Tuning a nanobody against a RhuM family virulence protein, one step at a time

The target is a virulence RhuM family protein from Bacteroidota.

Target sequence: MESKVEIYKTSDNQTEIDVHIDKDTVWLNRQQLATLFNRDRTVISRHISNIFKEGELDKDMVCAKFAHTTKHGAIKGKEQQAETEFYNLDVIISVGYRVKSIQGTQFRQWATQGTVPLIN

Starting nanobody, the first reference, numbered sequentially along the chain: QVQLQESGGGLVQAGGSLRLSCTASGRTARIYEMGWFRQAPGKEREFVATVIRASSKPDYADSVKGRFTISRDNAKNTVYLQMNSLKPEDTAVYYCAASNNPGSRDPSDYDYWGQGTQVTVSS

Structure prediction before any mutation:
């Protein structure tokens, strides 16, 4: 199944996030996680590091690298797709719990209500 | 909206082995963690073992480490508890539990429970 990008809008409609859908789950990179939870990317990176260091989640099961295109259209120059690390729904839930944000729960509901219909 | 069905309990002699299974059905996409608790007569329900869906590092009560092994089959939404070197003090009703969020050793953090299966270890 080929990857798709869907747009998630937060409940206050102030934030839009491009969400990779692949392998019957959803994926966000560190910047997208920072945007979702309204936290510095360094805070997000620390939580992700602790999740793996503490053994809460297996990196091999919840991380993948995907090509990521810049958001703004003017592509020529130095813009190319670069592979960046993405984190699946399980990481998104765990980070949300650690930062005590309801955005993780709301995102999970969006992802499981029909955006990725094979998440069971 | 999630139902848990245990199986595999029974009577076994001390030193023997038994394997419990628990299958989840319904809206299972929300399940983050599954595990086992047990309750002996006159005692409070106690933690035995849990495993997170996306983790190979289970958590065990000290009293069962090295003797019990929890494992999971995510495709079947099933967790197993392999119980080896059973002792009479392992006698209890064993309950399967599941949580939508990161769980704990506290039974109150679990959203769904099975009906329990009896394990009796004779001397």
């Amino acid at each position: 199944m080929e990857s798709k990008v869907e747009i998630y809008k937060t409940s206050d409609n102030q934030t839009e996030i491009d969400v990779h859908i692949d392998k019957d789950t959803v994926w966000l990179n560190r910047q997208q996680l920072a945007t979702l939870f309204n936290r510095d990317r360094t805070v997000i990176s620390r939580h992700i590091s602790n999740i793996f260091k503490e053994g809460e989640l297996d990196k091999d099961m919840v991380c993948a690298k995907f090509a990521h295109t810049t958001k703004h259209g003017a592509i020529k120059g130095k813009e190319q797709q670069a592979e960046t690390e993405f984190y699946n729904l399980d990481v998104i839930i765990s980070v949300g719990y650690r930062v005590k944000s309801i955005q993780g729960t709301q995102f999970r509901q969006w992802a499981t209500q029909g955006t990725v219909p094979l998440i069971n | 909206q999630v139902q848990l069905q245990e199986s595999g309990g029974g009577l076994v002699q001390a030193g023997g082995s038994l394997r419990l299974s628990c299958t989840a059905s319904g809206r299972t996409a929300r399940i983050y963690e599954m595990g086992w608790f047990r309750q002996a007569p006159g005692k409070e329900r106690e933690f035995v073992a849990t495993v997170i869906r996306a983790s190979s590092k289970p958590d065990y009560a000290d009293s069962v480490k090295g003797r019990f092994t929890i494992s999971r089959d995510n495709a079947k939404n099933t967790v197993y508890l392999q119980m080896n070197s059973l002792k009479p003090e392992d006698t209890a009703v064993y309950y399967c539990a599941a949580s939508n969020n990161p769980g704990s050793r506290d039974p109150s953090d679990y959203d769904y429970w099975g009906q329990g299966t009896q394990v009796t270890v004779s001397s």

Every structure and every binding outcome described here is computed; nothing has been measured.

The first step combines three substitutions, R30L + E33R + I52N. In the reference, Arg30 in the first binding loop (CDR1) rests against target Arg108 and hydrogen-bonds to it through its backbone. Glu33, also in CDR1, has no steady target contact, and Ile52 in CDR2 packs against target Glu56. The triple variant ranks better than the reference and replaces it. Leu30 now makes only light contact with target Arg108 and Thr112, Arg33 still touches nothing steadily, and Asn52 hydrogen-bonds to the backbone of target Glu56. Nearby, Ala54 gains packing on target Met61 and Asn101 on target Tyr97, while Tyr32 loses a hydrogen bond to target Ser94. One plausible benefit is that a positive charge no longer sits beside target Arg108, but the three changes cannot be separated.

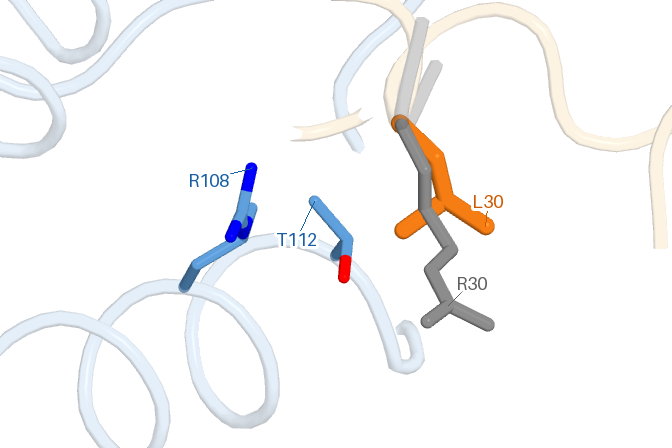
R30L, with the old side chain in gray, the new one in orange, and target residues Arg108 and Thr112 in blue. The close-ups each come from a single predicted structure, whose polar contacts are dashed; only those that persist from model to model count as bonds in the text.

The next step is a single substitution in CDR2, R53A. Arg53 forms a salt bridge with target Asp90, pairing a positive side chain with a negative one. The variant is far inferior by the score, so the reference stays. No reliable placement of the altered binder emerges, so its new contacts cannot be described. The likely reason is the lost charge: alanine is small and neutral, and has nothing with which to answer target Asp90.

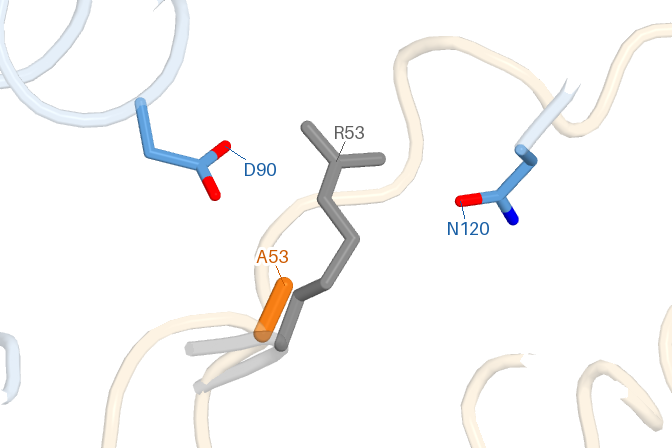
R53A, laid onto the reference pose, with target residues Asp90 and Asn120.

Now CDR1 again, with Y32P. Tyr32 hydrogen-bonds to target Glu56 and packs against target Leu57, Asp90 and Ile93, which makes it one of the best-connected residues in the reference. The calculation strongly disfavors the change, and Tyr32 is kept. Pro32 makes only slight contact with target Ile93 and Arg108. Leu30 and Arg53 pick up some packing, but Asn101 loses its hydrogen bond to target Arg108. Proline has no aromatic ring, and the loss of that broad surface probably explains much of the drop.

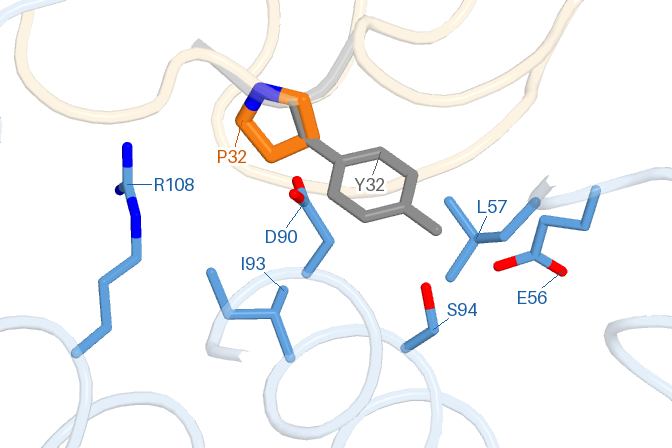
Y32P, with target residues Glu56, Leu57, Asp90, Ile93, Ser94 and Arg108.

In CDR3, the following step makes the substitution N101G. Asn101 packs against target Tyr97 and hydrogen-bonds to target Arg108. Predicted binding is reduced, though less drastically than in the two previous steps, and the reference is unchanged. Gly101 only grazes target Ile93 and Arg108, and the neighboring Pro102 loses its backbone hydrogen bond to target Tyr97. Glycine has no side chain to pack or to hydrogen-bond, which fits the result.

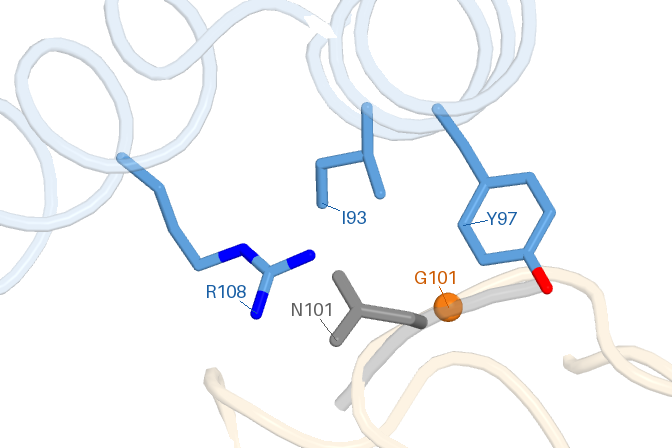
N101G, with target residues Ile93, Tyr97 and Arg108.

Position 32 returns with a much gentler substitution, Y32F, which keeps the aromatic ring and removes only the hydroxyl. At stake is the hydrogen bond to target Glu56, along with the packing on target Leu57, Asp90 and Ile93. The variant is superior by the score and becomes the new reference. Phe32 packs on target Glu56, Leu57, Asp90 and Ser94. Leu30 gains packing on target Thr112, and Asn101 adds a hydrogen bond to target Tyr97. The ring seems to matter more here than the hydroxyl, perhaps because a polar group is costly to bury when its hydrogen bond repays little.

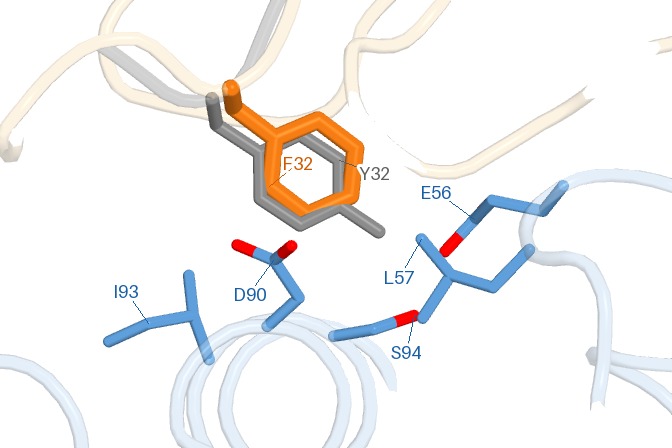
Y32F, with target residues Glu56, Leu57, Asp90, Ile93 and Ser94.

The next substitution, S55P, falls in CDR2. The side chain of Ser55 hydrogen-bonds to the backbone of target Gly55. This step is predicted to diminish binding severely, so Ser55 remains. Pro55 has no steady target contact, and the damage spreads: neighboring Ser56 loses both its backbone and its side-chain hydrogen bonds to target Asp58, and Phe32 no longer packs on target Glu56. Proline lacks the hydroxyl that serine uses here, a simple explanation for at least the first of these losses.

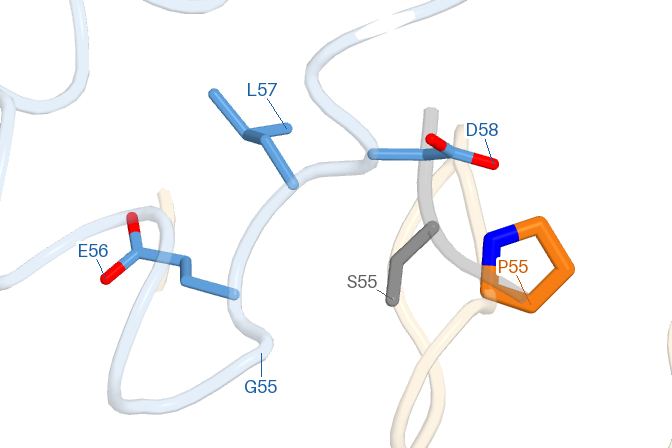
S55P, with target residues Gly55, Glu56, Leu57 and Asp58.

Three substitutions arrive together next: R27S + N100I + N101Q. Arg27 in CDR1 hydrogen-bonds through its side chain to the backbone of target Thr112. In CDR3, Asn100 uses its backbone to hydrogen-bond to target Arg108, while Asn101 packs on target Tyr97 and hydrogen-bonds to both Tyr97 and Arg108. Predicted binding is essentially unchanged, and the reference is retained. Ser27 loses its steady contact. Ile100 keeps the backbone hydrogen bond and adds packing on target Arg108, and Gln101 keeps only its packing on target Tyr97. Gains and losses may offset one another, but the combination hides what each change does.

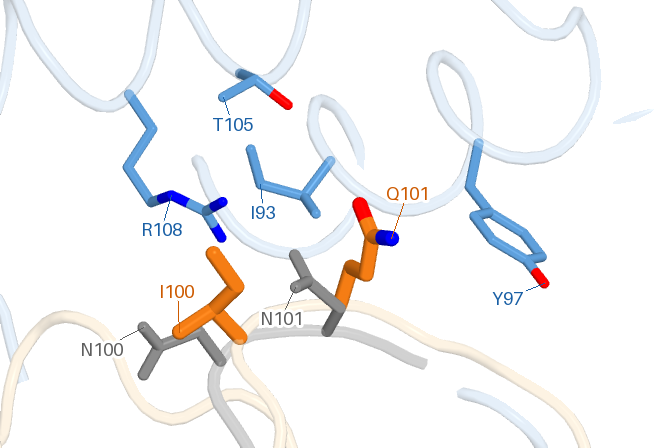
N100I and N101Q, with target residues Ile93, Tyr97, Thr105 and Arg108.

The following step joins A29F + N52L + S55G. Ala29 in CDR1 lightly touches target Ile119 and Asn120. Asn52 and Ser55, both in CDR2, hydrogen-bond through their side chains to the backbones of target Glu56 and Gly55 respectively. The trio ranks far worse, and the reference holds. The model gives no trustworthy pose, so the new contacts are unknown. Neither leucine nor glycine has a side chain able to replace the lost hydrogen bonds, which may contribute; the share owed to the bulkier Phe29 cannot be told.

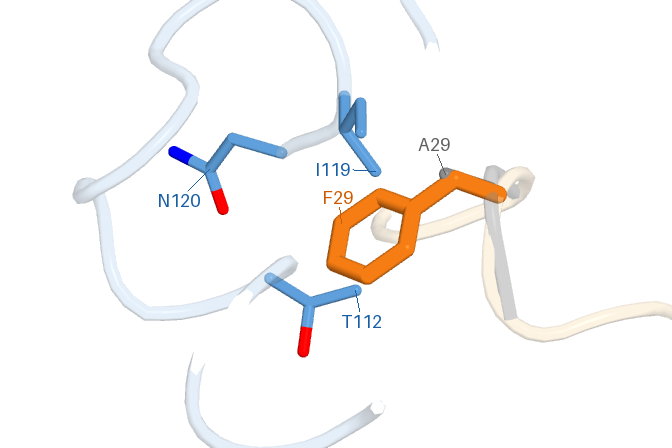
A29F, laid onto the reference pose, with target residues Thr112, Ile119 and Asn120.

Another combination follows, R27H + R53N + P102V. Arg27 hydrogen-bonds to the backbone of target Thr112, Arg53 holds its salt bridge with target Asp90, and Pro102 in CDR3 packs on target Tyr97. By the score the variant is far inferior, and it is not carried forward. Again the binder cannot be placed with confidence. Asparagine is polar but uncharged, so it cannot restore the salt bridge. That agrees with the result of R53A, although the other two changes may also play a part.

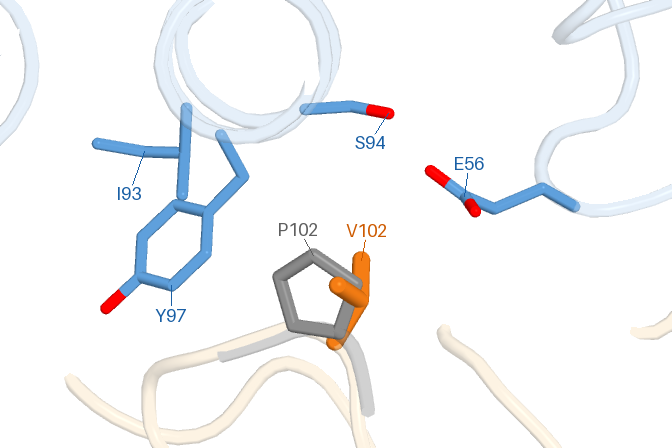
P102V, laid onto the reference pose, with target residues Glu56, Ile93, Ser94 and Tyr97.

The next three substitutions all lie in CDR1: F32Y + R33A + M34L. Phe32 packs on target Glu56, Leu57, Asp90 and Ser94, whereas Arg33 and Met34 have no steady target contact. The calculation disfavors this set heavily, leaving the reference in place. Tyr32 regains the hydrogen bond to target Glu56 and packs on target Leu57, Asp90 and Ile93; positions 33 and 34 still touch nothing steadily. Leu30 loses its packing on target Thr112, and Asn101 its hydrogen bond to target Tyr97. Restoring tyrosine undoes an earlier gain, but the contacts do not account for so large a fall.

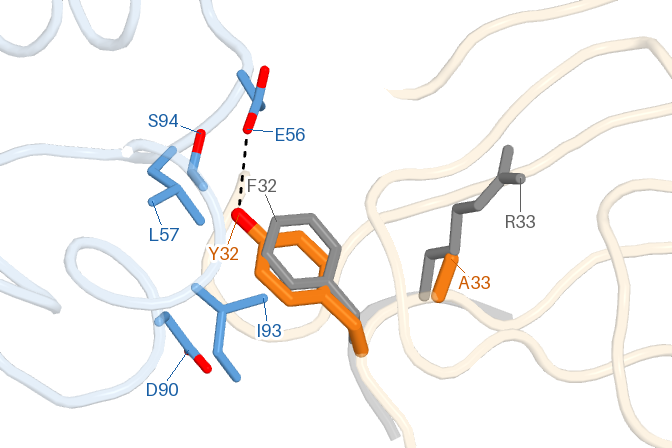
F32Y and R33A, with target residues Glu56, Leu57, Asp90, Ile93 and Ser94.

F32Y appears again, now as F32Y + N52S + N101S. The residues replaced are Phe32, with its packing on target Glu56, Leu57, Asp90 and Ser94; Asn52, with its hydrogen bond to the backbone of target Glu56; and Asn101, which packs on target Tyr97 and hydrogen-bonds to Tyr97 and Arg108. Predicted binding is reduced, and the reference stands. Tyr32 makes the same contacts as in the previous step, and Ser52 preserves the hydrogen bond to target Glu56. Ser101 still packs on target Tyr97 but loses both hydrogen bonds. The shorter serine may reach less well at position 101, though the return of tyrosine could be equally responsible.

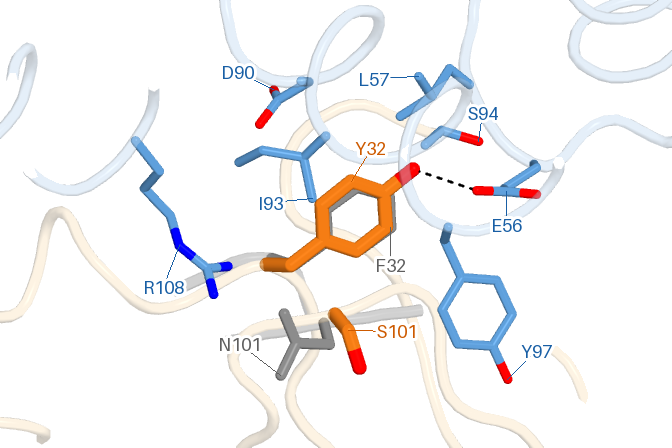
F32Y and N101S, with target residues Glu56, Leu57, Asp90, Ile93, Ser94, Tyr97 and Arg108.

A single substitution, N101T, looks at the same CDR3 position alone. Asn101 begins with its packing on target Tyr97 and its hydrogen bonds to target Tyr97 and Arg108. The variant ranks worse, and Asn101 is kept. Thr101 retains the packing but neither hydrogen bond, and Phe32 loses its contact with target Glu56. Threonine is polar but lacks the amide group of asparagine, which may be why it does not replace those bonds.

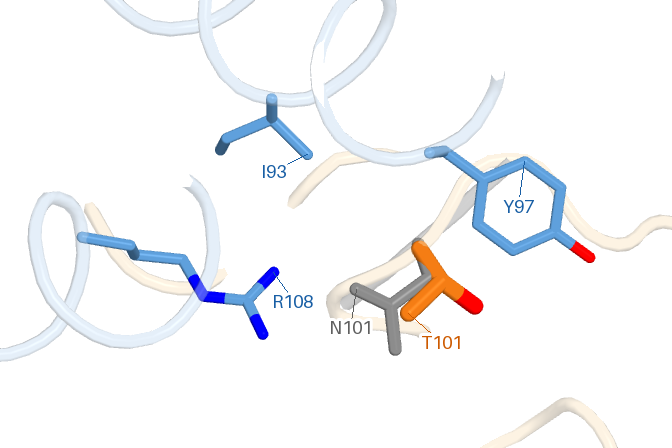
N101T, with target residues Ile93, Tyr97 and Arg108.

Next come L30I + R53P + S55G. Leu30 packs on target Arg108 and Thr112, Arg53 forms the salt bridge with target Asp90, and Ser55 hydrogen-bonds to the backbone of target Gly55. This set is predicted to diminish binding sharply, so the reference does not move. No dependable pose is available to show what replaces those contacts. The loss of Arg53's charge is a likely contributor, since proline cannot form a salt bridge through its side chain, but the step does not isolate it.

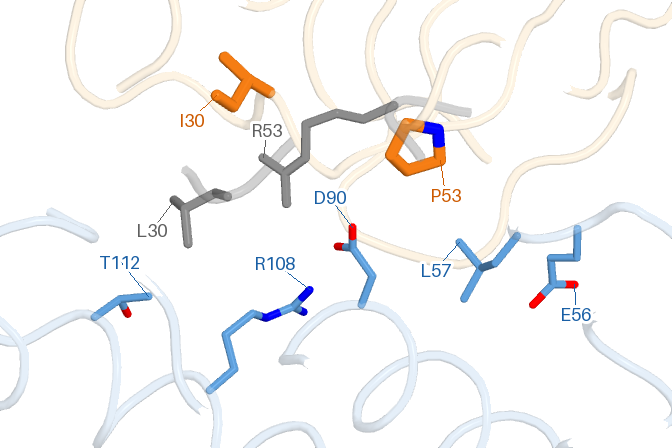
L30I and R53P, laid onto the reference pose, with target residues Glu56, Leu57, Asp90, Arg108 and Thr112.

The next set is R27E + S55L + P102L. It affects Arg27's hydrogen bond to the backbone of target Thr112, Ser55's hydrogen bond to the backbone of target Gly55, and Pro102's packing on target Tyr97. The outcome is far worse than the reference, which is retained. The predicted placement is too uncertain to read new contacts from. Leucine at position 55 is larger than serine and cannot hydrogen-bond through its side chain, a plausible part of the problem.

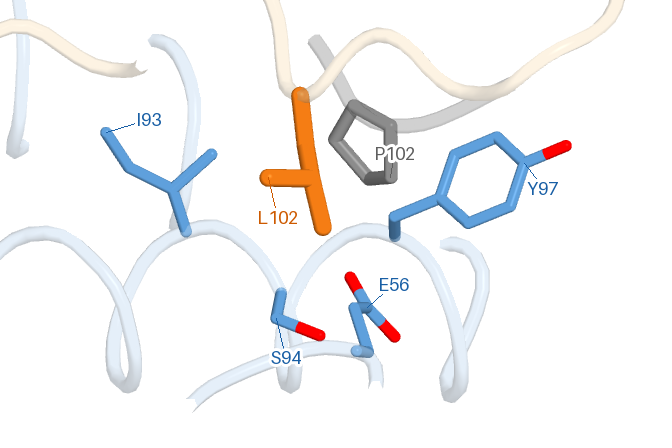
P102L, with target residues Glu56, Ile93, Ser94 and Tyr97.

Then L30V + A54P + S55R. Leu30 packs on target Arg108 and Thr112; Ala54 in CDR2 shares a backbone-to-backbone hydrogen bond with target Asp58 and packs on target Met61; Ser55 hydrogen-bonds to the backbone of target Gly55. The calculation strongly disfavors the trio, and the reference persists. Yet Arg55 gains salt bridges with target Asp58 and Asp60 and packs on target Asp58 and Met61. Against that, Val30 has no steady contact, Pro54 makes only faint contact, and Ser56 loses its hydrogen bonds to target Asp58. The new charge pairs apparently do not make up for the lost network.

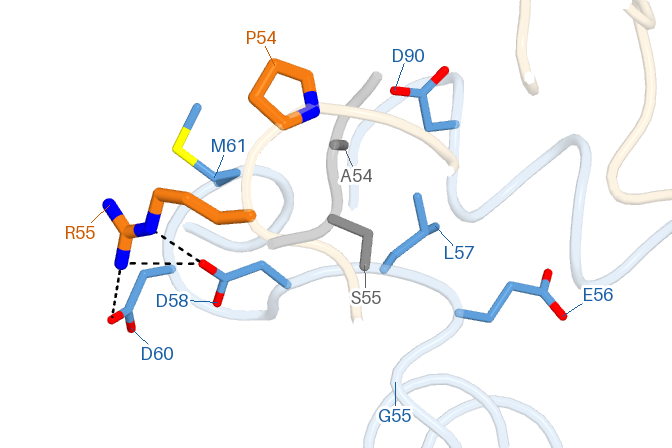
A54P and S55R, with target residues Gly55, Glu56, Leu57, Asp58, Asp60, Met61 and Asp90.

The last step is A54K + S55F + P102E. Ala54 has its backbone hydrogen bond with target Asp58 and its packing on target Met61, Ser55 its hydrogen bond to the backbone of target Gly55, and Pro102 its packing on target Tyr97. By the score this variant is far inferior, and the reference remains. Its pose cannot be trusted, so the new contacts stay unknown. Two small CDR2 residues become large ones, and crowding is a reasonable suspicion, though unproven.

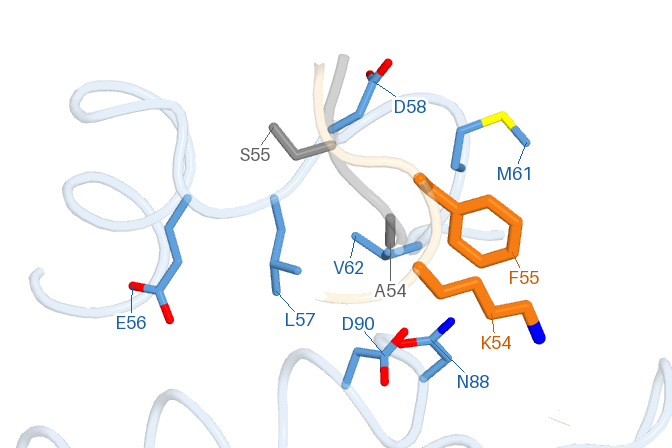
A54K and S55F, with target residues Glu56, Leu57, Asp58, Met61, Val62, Asn88 and Asp90.

The best design is therefore the one reached with Y32F. It carries R30L, Y32F, E33R and I52N relative to the start, ranks far better than the start, and has a predicted interface of moderate confidence.

Final sequence: QVQLQESGGGLVQAGGSLRLSCTASGRTALIFRMGWFRQAPGKEREFVATVNRASSKPDYADSVKGRFTISRDNAKNTVYLQMNSLKPEDTAVYYCAASNNPGSRDPSDYDYWGQGTQVTVSS

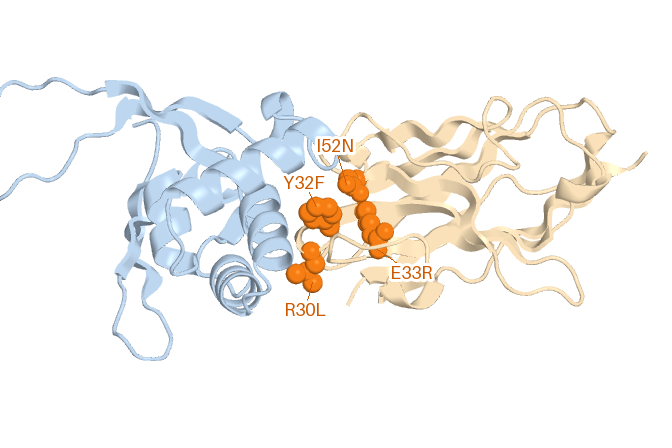
The whole final complex, with the target in pale blue, the binder in pale orange, and the side chains that differ from the start shown as orange spheres.

What does this target want from a binder? The predictions most clearly favor a positive side chain at position 53, facing target Asp90. Alanine alone is costly there, and the sets containing asparagine or proline also fail. At position 32 they favor a flat aromatic ring against target Glu56, Leu57 and Asp90, with phenylalanine ahead of tyrosine and proline a poor choice.

Position 55 favors serine, small and able to hydrogen-bond to the backbone of target Gly55. Proline alone is badly disfavored, and every set bringing glycine, leucine, arginine or phenylalanine falls far behind. New salt bridges do not rescue the arginine set. Beside it, Ala54 and Ser56 bond with target Asp58; both sets that alter Ala54 do badly, but each also changes Ser55.

At position 101, asparagine is favored for its packing on target Tyr97 and its hydrogen bonds to Tyr97 and Arg108. Glycine and threonine are each worse alone. Glutamine appears only in a set that breaks even, so it may be tolerable.

Other lessons are softer. Leucine at 30 and asparagine at 52 arrive in a favorable set, but neither is tested alone. Arg27 and Pro102 make useful-looking contacts, yet their replacements always come in company, and one set without Arg27 holds level. Positions 33 and 34 touch nothing steadily, but the set changing both, along with Phe32, does badly, so a lack of contact is no proof that a residue is free to change. Overall, the predictions favor keeping Arg53, Phe32, Ser55 and Asn101, and avoiding proline at 32 or 55 and the loss of charge at 53.